# Substitutions in an Antibody Fv Against a Pentapeptide Repeat-Containing Protein

The target is a pentapeptide repeat-containing protein from Hyphomicrobiales, and the binder is an antibody Fv.

Target sequence: MAPFFLGNTFLPAFREANLEGADFSHCNVKTSDFSRANLALATFFGSAIDAAVFDGADLTGTIFEGASAFGYVFGKGELPPR

Starting binder, heavy and light chains: VH: QVQLQESGPGLVKPSETLSLTCTVSGGSISRSFVYWGWIRQPPGKGLEWIGSINSGGSPLYNPSLKSRVTISVDTSKNQFSLKMNSMTAADTAVYYCARIEVVFPGGLRHPPLKYIDYWGQGTLVTVSS VL: QSALTQPPSVSGAPGQRVAISCTGSSAQIGDYGSVHWYQQLPRTAPKLLIYGSSKRASGVPDRFSGSQSGTSASLVITGLQPEDEADYFCQSVDTNTYAYVFGTGTKVTVL

This is the structural model for those sequences.
Amino acid sequence: MAPFFLGNTFLPAFREANLEGADFSHCNVKTSDFSRANLALATFFGSAIDAAVFDGADLTGTIFEGASAFGYVFGKGELPPR
Amino acid sequence: QVQLQESGPGLVKPSETLSLTCTVSGGSISRSFVYWGWIRQPPGKGLEWIGSINSGGSPLYNPSLKSRVTISVDTSKNQFSLKMNSMTAADTAVYYCARIEVVFPGGLRHPPLKYIDYWGQGTLVTVSS
Amino acid sequence: QSALTQPPSVSGAPGQRVAISCTGSSAQIGDYGSVHWYQQLPRTAPKLLIYGSSKRASGVPDRFSGSQSGTSASLVITGLQPEDEADYFCQSVDTNTYAYVFGTGTKVTVL
Repeated sequence: MAPFFLGNTFLPAFREANLEGADFSHCNVKTSDFSRANLALATFFGSAIDAAVFDGADLTGTIFEGASAFGYVFGKGELPPR
Repeated sequence: QVQLQESGPGLVKPSETLSLTCTVSGGSISRSFVYWGWIRQPPGKGLEWIGSINSGGSPLYNPSLKSRVTISVDTSKNQFSLKMNSMTAADTAVYYCARIEVVFPGGLRHPPLKYIDYWGQGTLVTVSS
Repeated sequence: QSALTQPPSVSGAPGQRVAISCTGSSAQIGDYGSVHWYQQLPRTAPKLLIYGSSKRASGVPDRFSGSQSGTSASLVITGLQPEDEADYFCQSVDTNTYAYVFGTGTKVTVL
């Protein structure tokens, strides 16, 4: 079960974290800070990613299909801005 | 450059179903961060968004029309389509297909911008007995 | 839903400045450059003019500019030319319904 941080302000908890292969499927990660995290092969399928930050993150093979932000649902192969 | 061309009948009888197809050329319907949309304009009036769809087949509809509208995509033909049931004289309009660009200029901090960067030529659909 | 509000018409002589307002609710126009503008020449399809409230689309002359303050946006045409005679529509997306919302339209007349 992927970690879940509903509405929290623990942004540094994920900054520069090693989250390779992490499963955030169907999680609420709104406002989470993943700056410079290793998210290679992680999944955000079906997650809520509104206002999340991915600046400098490694998104190699990371899945965002089905993730949503402000009503936009990410398609296969789409990545959020970094 | 990307071009959009509507096709379908120009005359529809009341209570019947409108069926329109938009053919996309000069670009792929499967391009990321794009919706494919239908907009209509009654003669001498303003613009009304009908709905949109991405290449994965996920539609979004104008709530006021949702009960009678279906939008679908055929990626193998580089086309998307509109079906609108129960047509009345109030549905007489020029129907445009459109490419809608989706952009996140401030990252995910704000809602995305969604704007139409390519319009079809438009096709007049008249609902008359 | 409710259209964005625009004046029905504006006019100016060649070379003059005209401005077109576009207003809506806070759900319709947000503080992040949320308004886009289209030019519709007579009997033609609309064409993108301004996006993100202030960015010009490719090929649009710099005499067209856009801005936004609060829930109000503005399109300004300086150096008005006869070919600018057209209908102009603003557009945004309602953040509650995700519906595209167009303005009521403004006819620009060049005197």

Every structure and every outcome described here was computed by a model; none was measured in an experiment. Residues are numbered sequentially along each chain.

## Heavy-chain S32D

Binding of this binder to the target, given S32D, was predicted to drop. Position 32 lies in CDR-H1, where the parent serine rested against target E78. The aspartate stayed against E78, but now placed one negative charge beside another. Neighbouring heavy-chain F33 also lost its contact with E78, while heavy-chain R109 gained a salt bridge with target D55. The likeliest reason for the decline is repulsion between the two acids, which the distant salt bridge did not offset. The starting design remained the parent sequence.

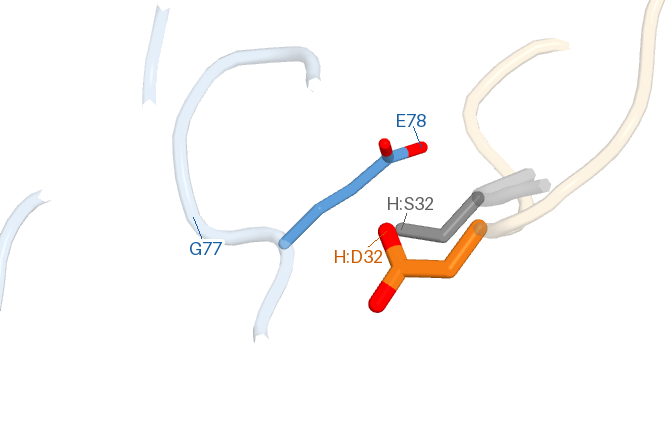
Close-up of heavy-chain S32D with target residues G77 and E78; the old side chain is gray, the new one orange and the target's residues blue. In every panel, a dashed line is a polar contact in that particular model; the description keeps to bonds found in a majority of the models.

## Heavy-chain S32D and F33K

The predicted effect on affinity of S32D combined with F33K was beneficial. Both residues are in CDR-H1. As before, D32 sat close to the like-charged E78. In the parent, F33 had packed against target Y72, F74 and E78, and its backbone had hydrogen-bonded to E78. K33 gave up the contact with F74, kept Y72, moved its backbone hydrogen bond to Y72 and formed a salt bridge with E78. Nearby, the side chains of heavy-chain Y35 and N54 gained hydrogen bonds to the backbone of target V73, and heavy-chain S58 came to rest on V73.

Because S32D alone had been predicted to weaken binding, the improvement depended on adding F33K. A plausible reason is that lysine's positive charge answers the acidic E78. F33K was not tried without D32, so its value on its own is unknown. This pair became the new parent sequence.

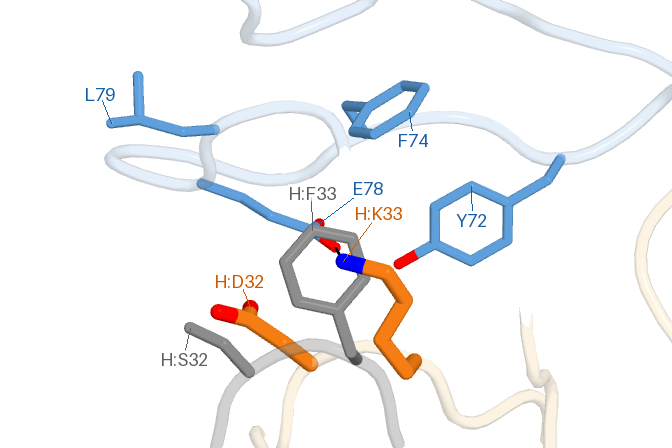
Close-up of heavy-chain S32D and F33K with target residues Y72, F74, E78 and L79.

## Heavy-chain G107S

For G107S, binding to the target was predicted to hold steady. Position 107 is in CDR-H3, at the margin of the interface, where glycine only grazed target P81. Serine did the same. A small side chain with so little contact probably had little to change. The parent sequence was kept.

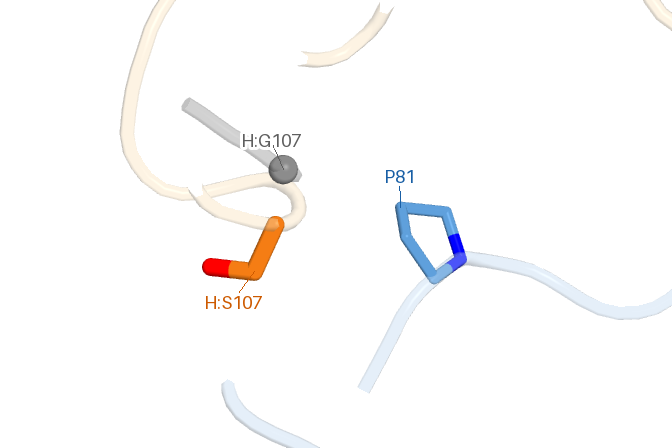
Close-up of heavy-chain G107S with target residue P81.

## Heavy-chain R109W

Consider R109W, in CDR-H3. Relative to the parent sequence, the predicted affinity of this candidate was lowered. The arginine had made only slight contact with target A51 and F70; the tryptophan instead packed against target V53. At the same time, the side chain of heavy-chain K114 lost its hydrogen bond to the backbone of F70. The new hydrophobic contact may not have repaid the loss of that polar one. The parent sequence was unchanged.

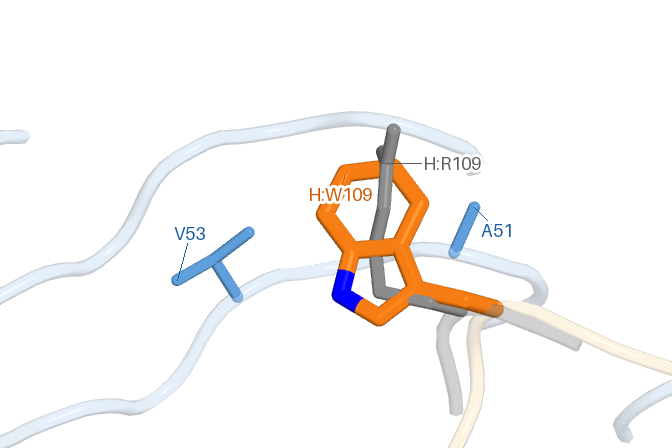
Close-up of heavy-chain R109W with target residues A51 and V53.

## Heavy-chain K33Y

With K33Y in CDR-H1, the complex was predicted to form less readily. Tyrosine touched more of the target than lysine had: it packed on Y72, F74 and P81, its backbone hydrogen-bonded to Y72 and E78, and its side chain hydrogen-bonded to the backbone of L79. It could not, however, replace lysine's salt bridge with E78, and the hydrogen bond from heavy-chain K114 to F70 disappeared as well. The missing positive charge is a reasonable explanation, though the change at K114 may have contributed. K33 stayed in the parent sequence.

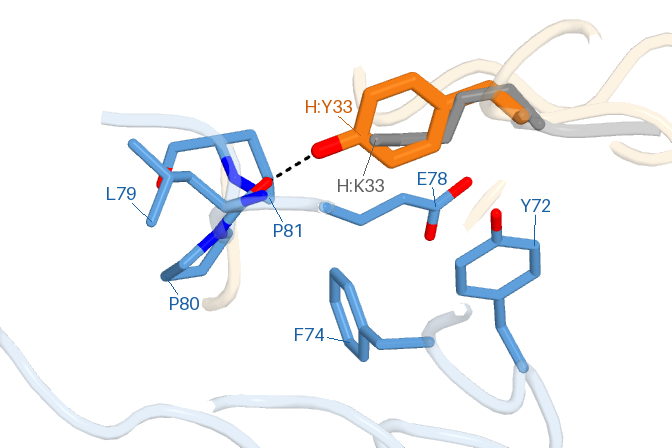
Close-up of heavy-chain K33Y with target residues Y72, F74, E78, L79, P80 and P81.

## Heavy-chain K114R and light-chain Y98K

Binding of this binder to the target, given K114R and Y98K together, was predicted to stay level. In CDR-H3, R114 preserved the side-chain hydrogen bond that K114 had made to the backbone of F70. In CDR-L3, Y98 had packed on target F70 and G71, whereas K98 kept only F70. Exchanging an aromatic ring for a flexible, charged chain may have cost some contact, but this candidate could not separate the two effects. Neither substitution was carried forward.

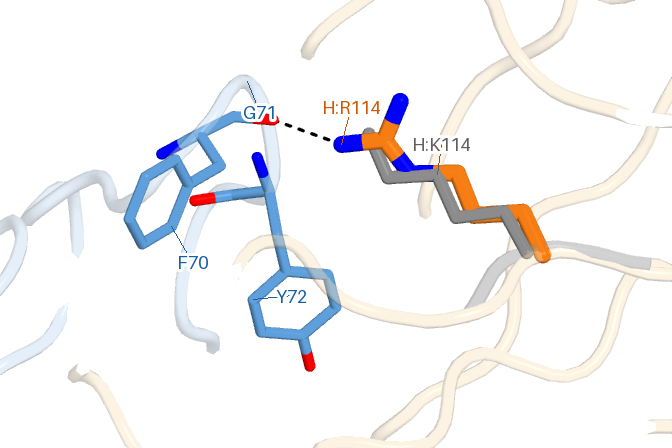
Close-up of heavy-chain K114R with target residues F70, G71 and Y72.

## Heavy-chain K114R

The predicted effect on affinity of K114R alone was beneficial. The recorded contact was the same before and after, a side-chain hydrogen bond to the backbone of F70, so the contacts do not account for the gain. Arginine does keep lysine's positive charge while offering more hydrogen-bonding groups, which may have helped. Set beside the previous candidate, this result suggests that light-chain Y98K had cancelled a benefit. R114 joined D32 and K33 in the new parent sequence.

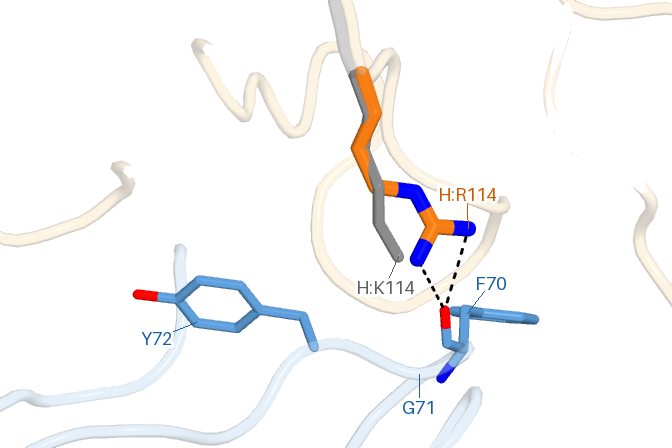
Close-up of heavy-chain K114R on its own with target residues F70, G71 and Y72.

## Heavy-chain K33Y beside R114

For K33Y in the updated parent sequence, binding to the target was predicted to be lower. Y33 made the same contacts as in the earlier test, again without the salt bridge to E78. This time no loss was seen at position 114, so the earlier decline need not have depended on one. The result fits the view that this spot favors a positive charge over a larger aromatic surface. K33 was retained.

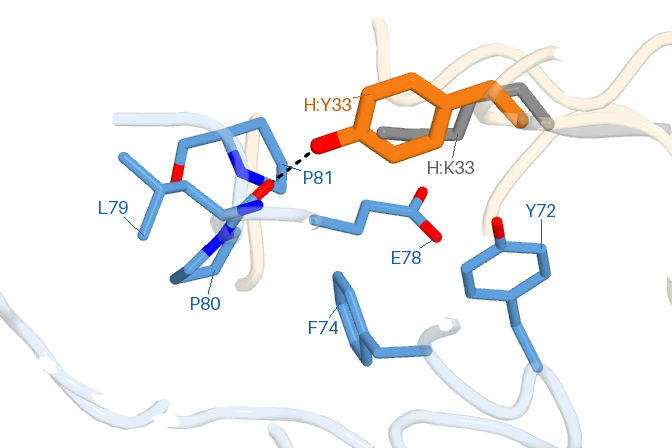
Close-up of heavy-chain K33Y in the R114 background with target residues Y72, F74, E78, L79, P80 and P81.

## Heavy-chain P111Y

Consider P111Y, in CDR-H3. Relative to the parent sequence, the predicted affinity was lowered. Proline had packed on target F70, and tyrosine did too, so the listed contacts do not explain the decline. One possibility is that the loop lost some of proline's rigidity. The parent sequence kept P111.

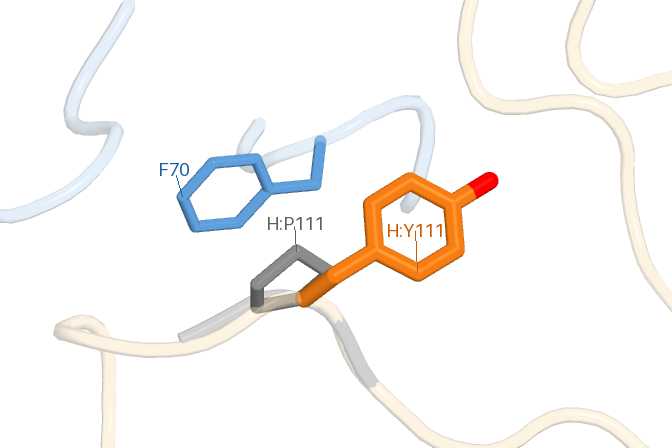
Close-up of heavy-chain P111Y with target residue F70.

## Heavy-chain K33Y and light-chain Y98H

With K33Y and Y98H together, the complex was predicted to form far less readily. Y33 packed on Y72 and P81 and its side chain reached the backbone of L79, but the salt bridge to E78 and the backbone hydrogen bond to Y72 were both gone. H98 kept the contacts of Y98 with F70 and G71 and added a side-chain hydrogen bond to the backbone of F70. The losses at position 33 probably contributed, yet the contacts do not fully explain so large a drop. Neither substitution was adopted.

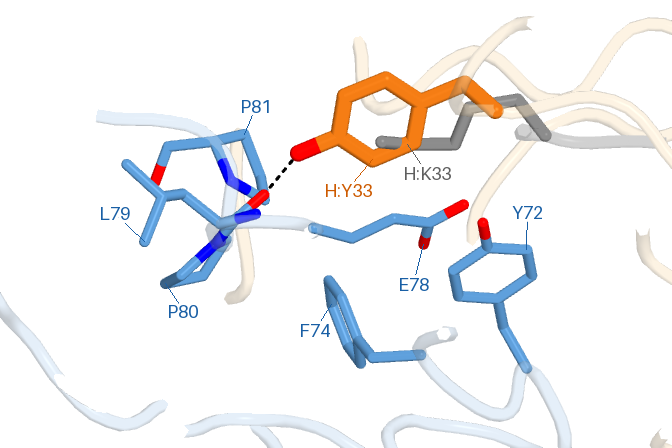
Close-up of heavy-chain K33Y, from the candidate that also carried light-chain Y98H, with target residues Y72, F74, E78, L79, P80 and P81.

## Heavy-chain K33Y and G107S

Binding of this binder to the target, given K33Y and G107S, was predicted to drop. Y33 packed on Y72 and F74 and formed hydrogen bonds with Y72, E78 and the backbone of L79, while S107 merely brushed P81. Since G107S had made little difference in the previous parent sequence, the lost lysine charge is the likelier cause. The parent sequence stood.

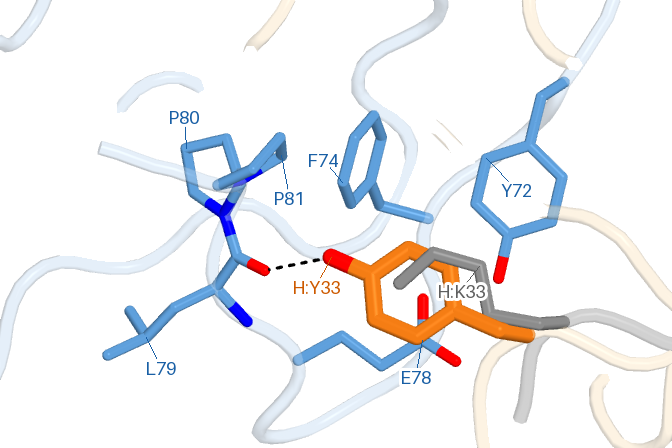
Close-up of heavy-chain K33Y, from the candidate that also carried G107S, with target residues Y72, F74, E78, L79, P80 and P81.

## Heavy-chain N54T and H110I

The predicted effect on affinity of N54T with H110I was negligible. In CDR-H2, N54 had hydrogen-bonded through its side chain to the backbone of V73; T54 only skimmed Y72 and V73. In CDR-H3, both H110 and I110 barely met F70. Elsewhere, the side chain of K33 gained a hydrogen bond to the backbone of L79, and that of Y35 switched from the backbone of V73 to that of G71. These rearrangements may have compensated for the lost asparagine bond. The parent sequence was kept.

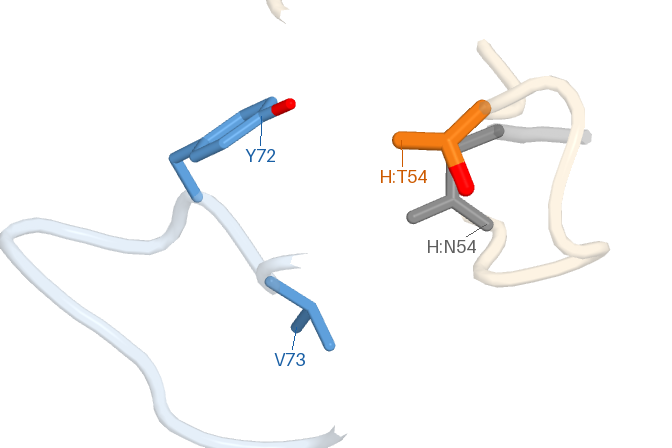
Close-up of heavy-chain N54T with target residues Y72 and V73.

## Heavy-chain K33Y and H110I

For K33Y with H110I, binding to the target was predicted to be lower. Y33 packed on Y72, F74 and P81 and hydrogen-bonded to E78 and the backbone of L79, but the salt bridge was absent once more. I110 touched F70 as lightly as histidine had. Loss of lysine's charge again offers the simplest explanation. Both parent residues remained.

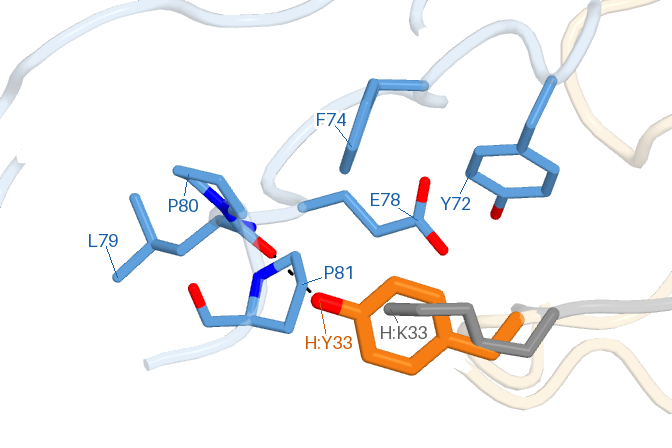
Close-up of heavy-chain K33Y, from the candidate that also carried H110I, with target residues Y72, F74, E78, L79, P80 and P81.

## Heavy-chain H110I and light-chain Y98H

Consider H110I with Y98H. Relative to the parent sequence, the predicted affinity was neither raised nor lowered. I110 remained at the edge of F70. H98 retained the contacts with F70 and G71 and gained a side-chain hydrogen bond to the backbone of F70. Histidine is also aromatic, which may be why it could stand in for tyrosine here. The parent sequence did not change.

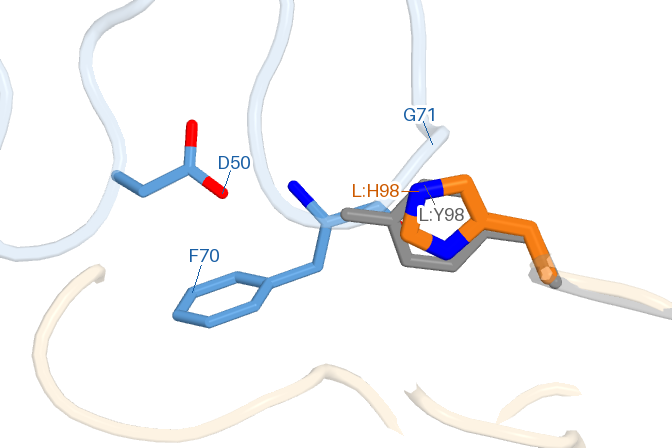
Close-up of light-chain Y98H with target residues D50, F70 and G71.

## Heavy-chain G107P and R114Y

With G107P and R114Y, both in CDR-H3, the complex was predicted to form less readily. P107 made only faint contact with D55, P81 and R82. Y114 hydrogen-bonded through its side chain to the backbones of F70 and Y72, one more partner than R114 had. Loss of arginine's positive charge may have mattered, but the pair leaves the responsible substitution unresolved. Neither was kept.

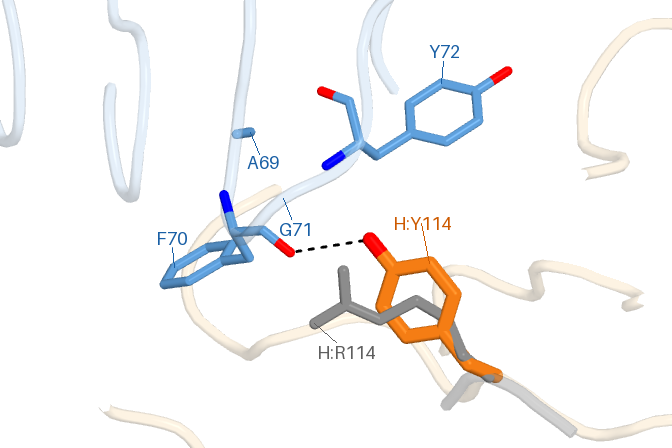
Close-up of heavy-chain R114Y with target residues A69, F70, G71 and Y72.

## Heavy-chain H110I

Binding of this binder to the target, given H110I alone, was predicted to stay level. Histidine and isoleucine both lay at the fringe of F70, so there was probably little contact to win or lose. The parent sequence retained H110.

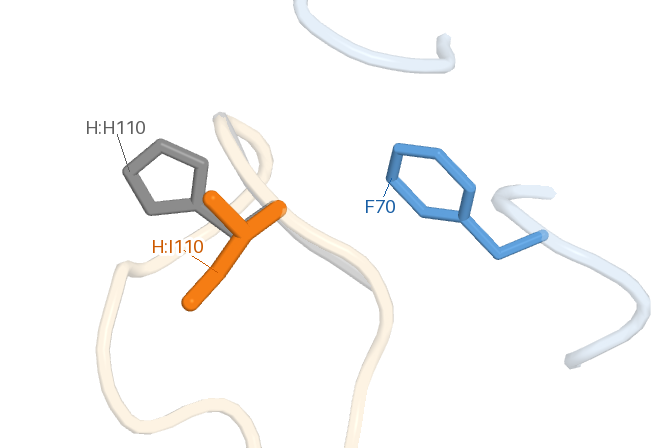
Close-up of heavy-chain H110I with target residue F70.

## The resulting design

The best design overall carried heavy-chain S32D, F33K and K114R, and was predicted to bind better than the starting binder.

Best design, heavy and light chains: VH: QVQLQESGPGLVKPSETLSLTCTVSGGSISRDKVYWGWIRQPPGKGLEWIGSINSGGSPLYNPSLKSRVTISVDTSKNQFSLKMNSMTAADTAVYYCARIEVVFPGGLRHPPLRYIDYWGQGTLVTVSS VL: QSALTQPPSVSGAPGQRVAISCTGSSAQIGDYGSVHWYQQLPRTAPKLLIYGSSKRASGVPDRFSGSQSGTSASLVITGLQPEDEADYFCQSVDTNTYAYVFGTGTKVTVL

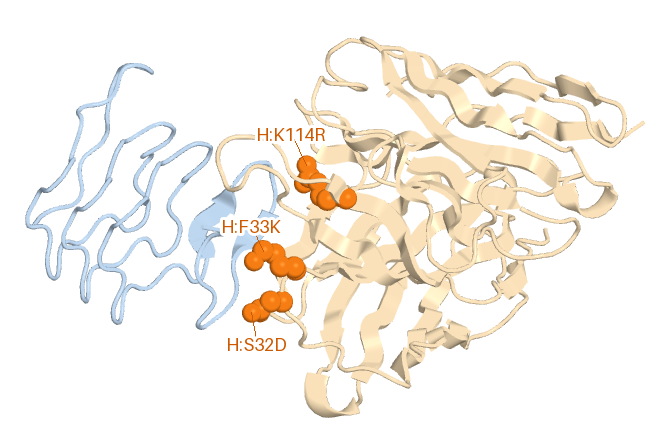
The whole complex, with the target in pale blue, the binder in pale orange and the side chains that differ from the start shown as orange spheres.

## What this target wants from a binder

The predictions favor a positive charge at heavy-chain position 33, where lysine can pair with target E78 while resting on Y72. Tyrosine there was unfavorable in every candidate that carried it, despite its broader contacts. D32 is best regarded as a partner of K33, since it was unfavorable alone.

At heavy-chain position 114, a long, positively charged side chain that hydrogen-bonds to the backbone of F70 is favored, with arginine ahead of lysine. Tyrosine there remains doubtful, having been tested only alongside G107P. Proline at 111 is preferred to tyrosine, and arginine at 109 to tryptophan; in the best design's model, R109 forms a salt bridge with target D55.

Light-chain position 98 suits an aromatic residue against F70 and G71. Lysine appears costly, while histidine was tolerated beside H110I but accompanied a severe decline beside K33Y. Heavy-chain L108 supplies a hydrophobic contact with I49, F54, P80 and P81, though no alternative was tested.

Heavy-chain positions 107 and 110 offer little leverage: G107S and H110I were each roughly neutral alone. N54T also seemed tolerable, though it was seen only with H110I. Above all, the predictions advise against trading the charge facing E78 for more aromatic surface.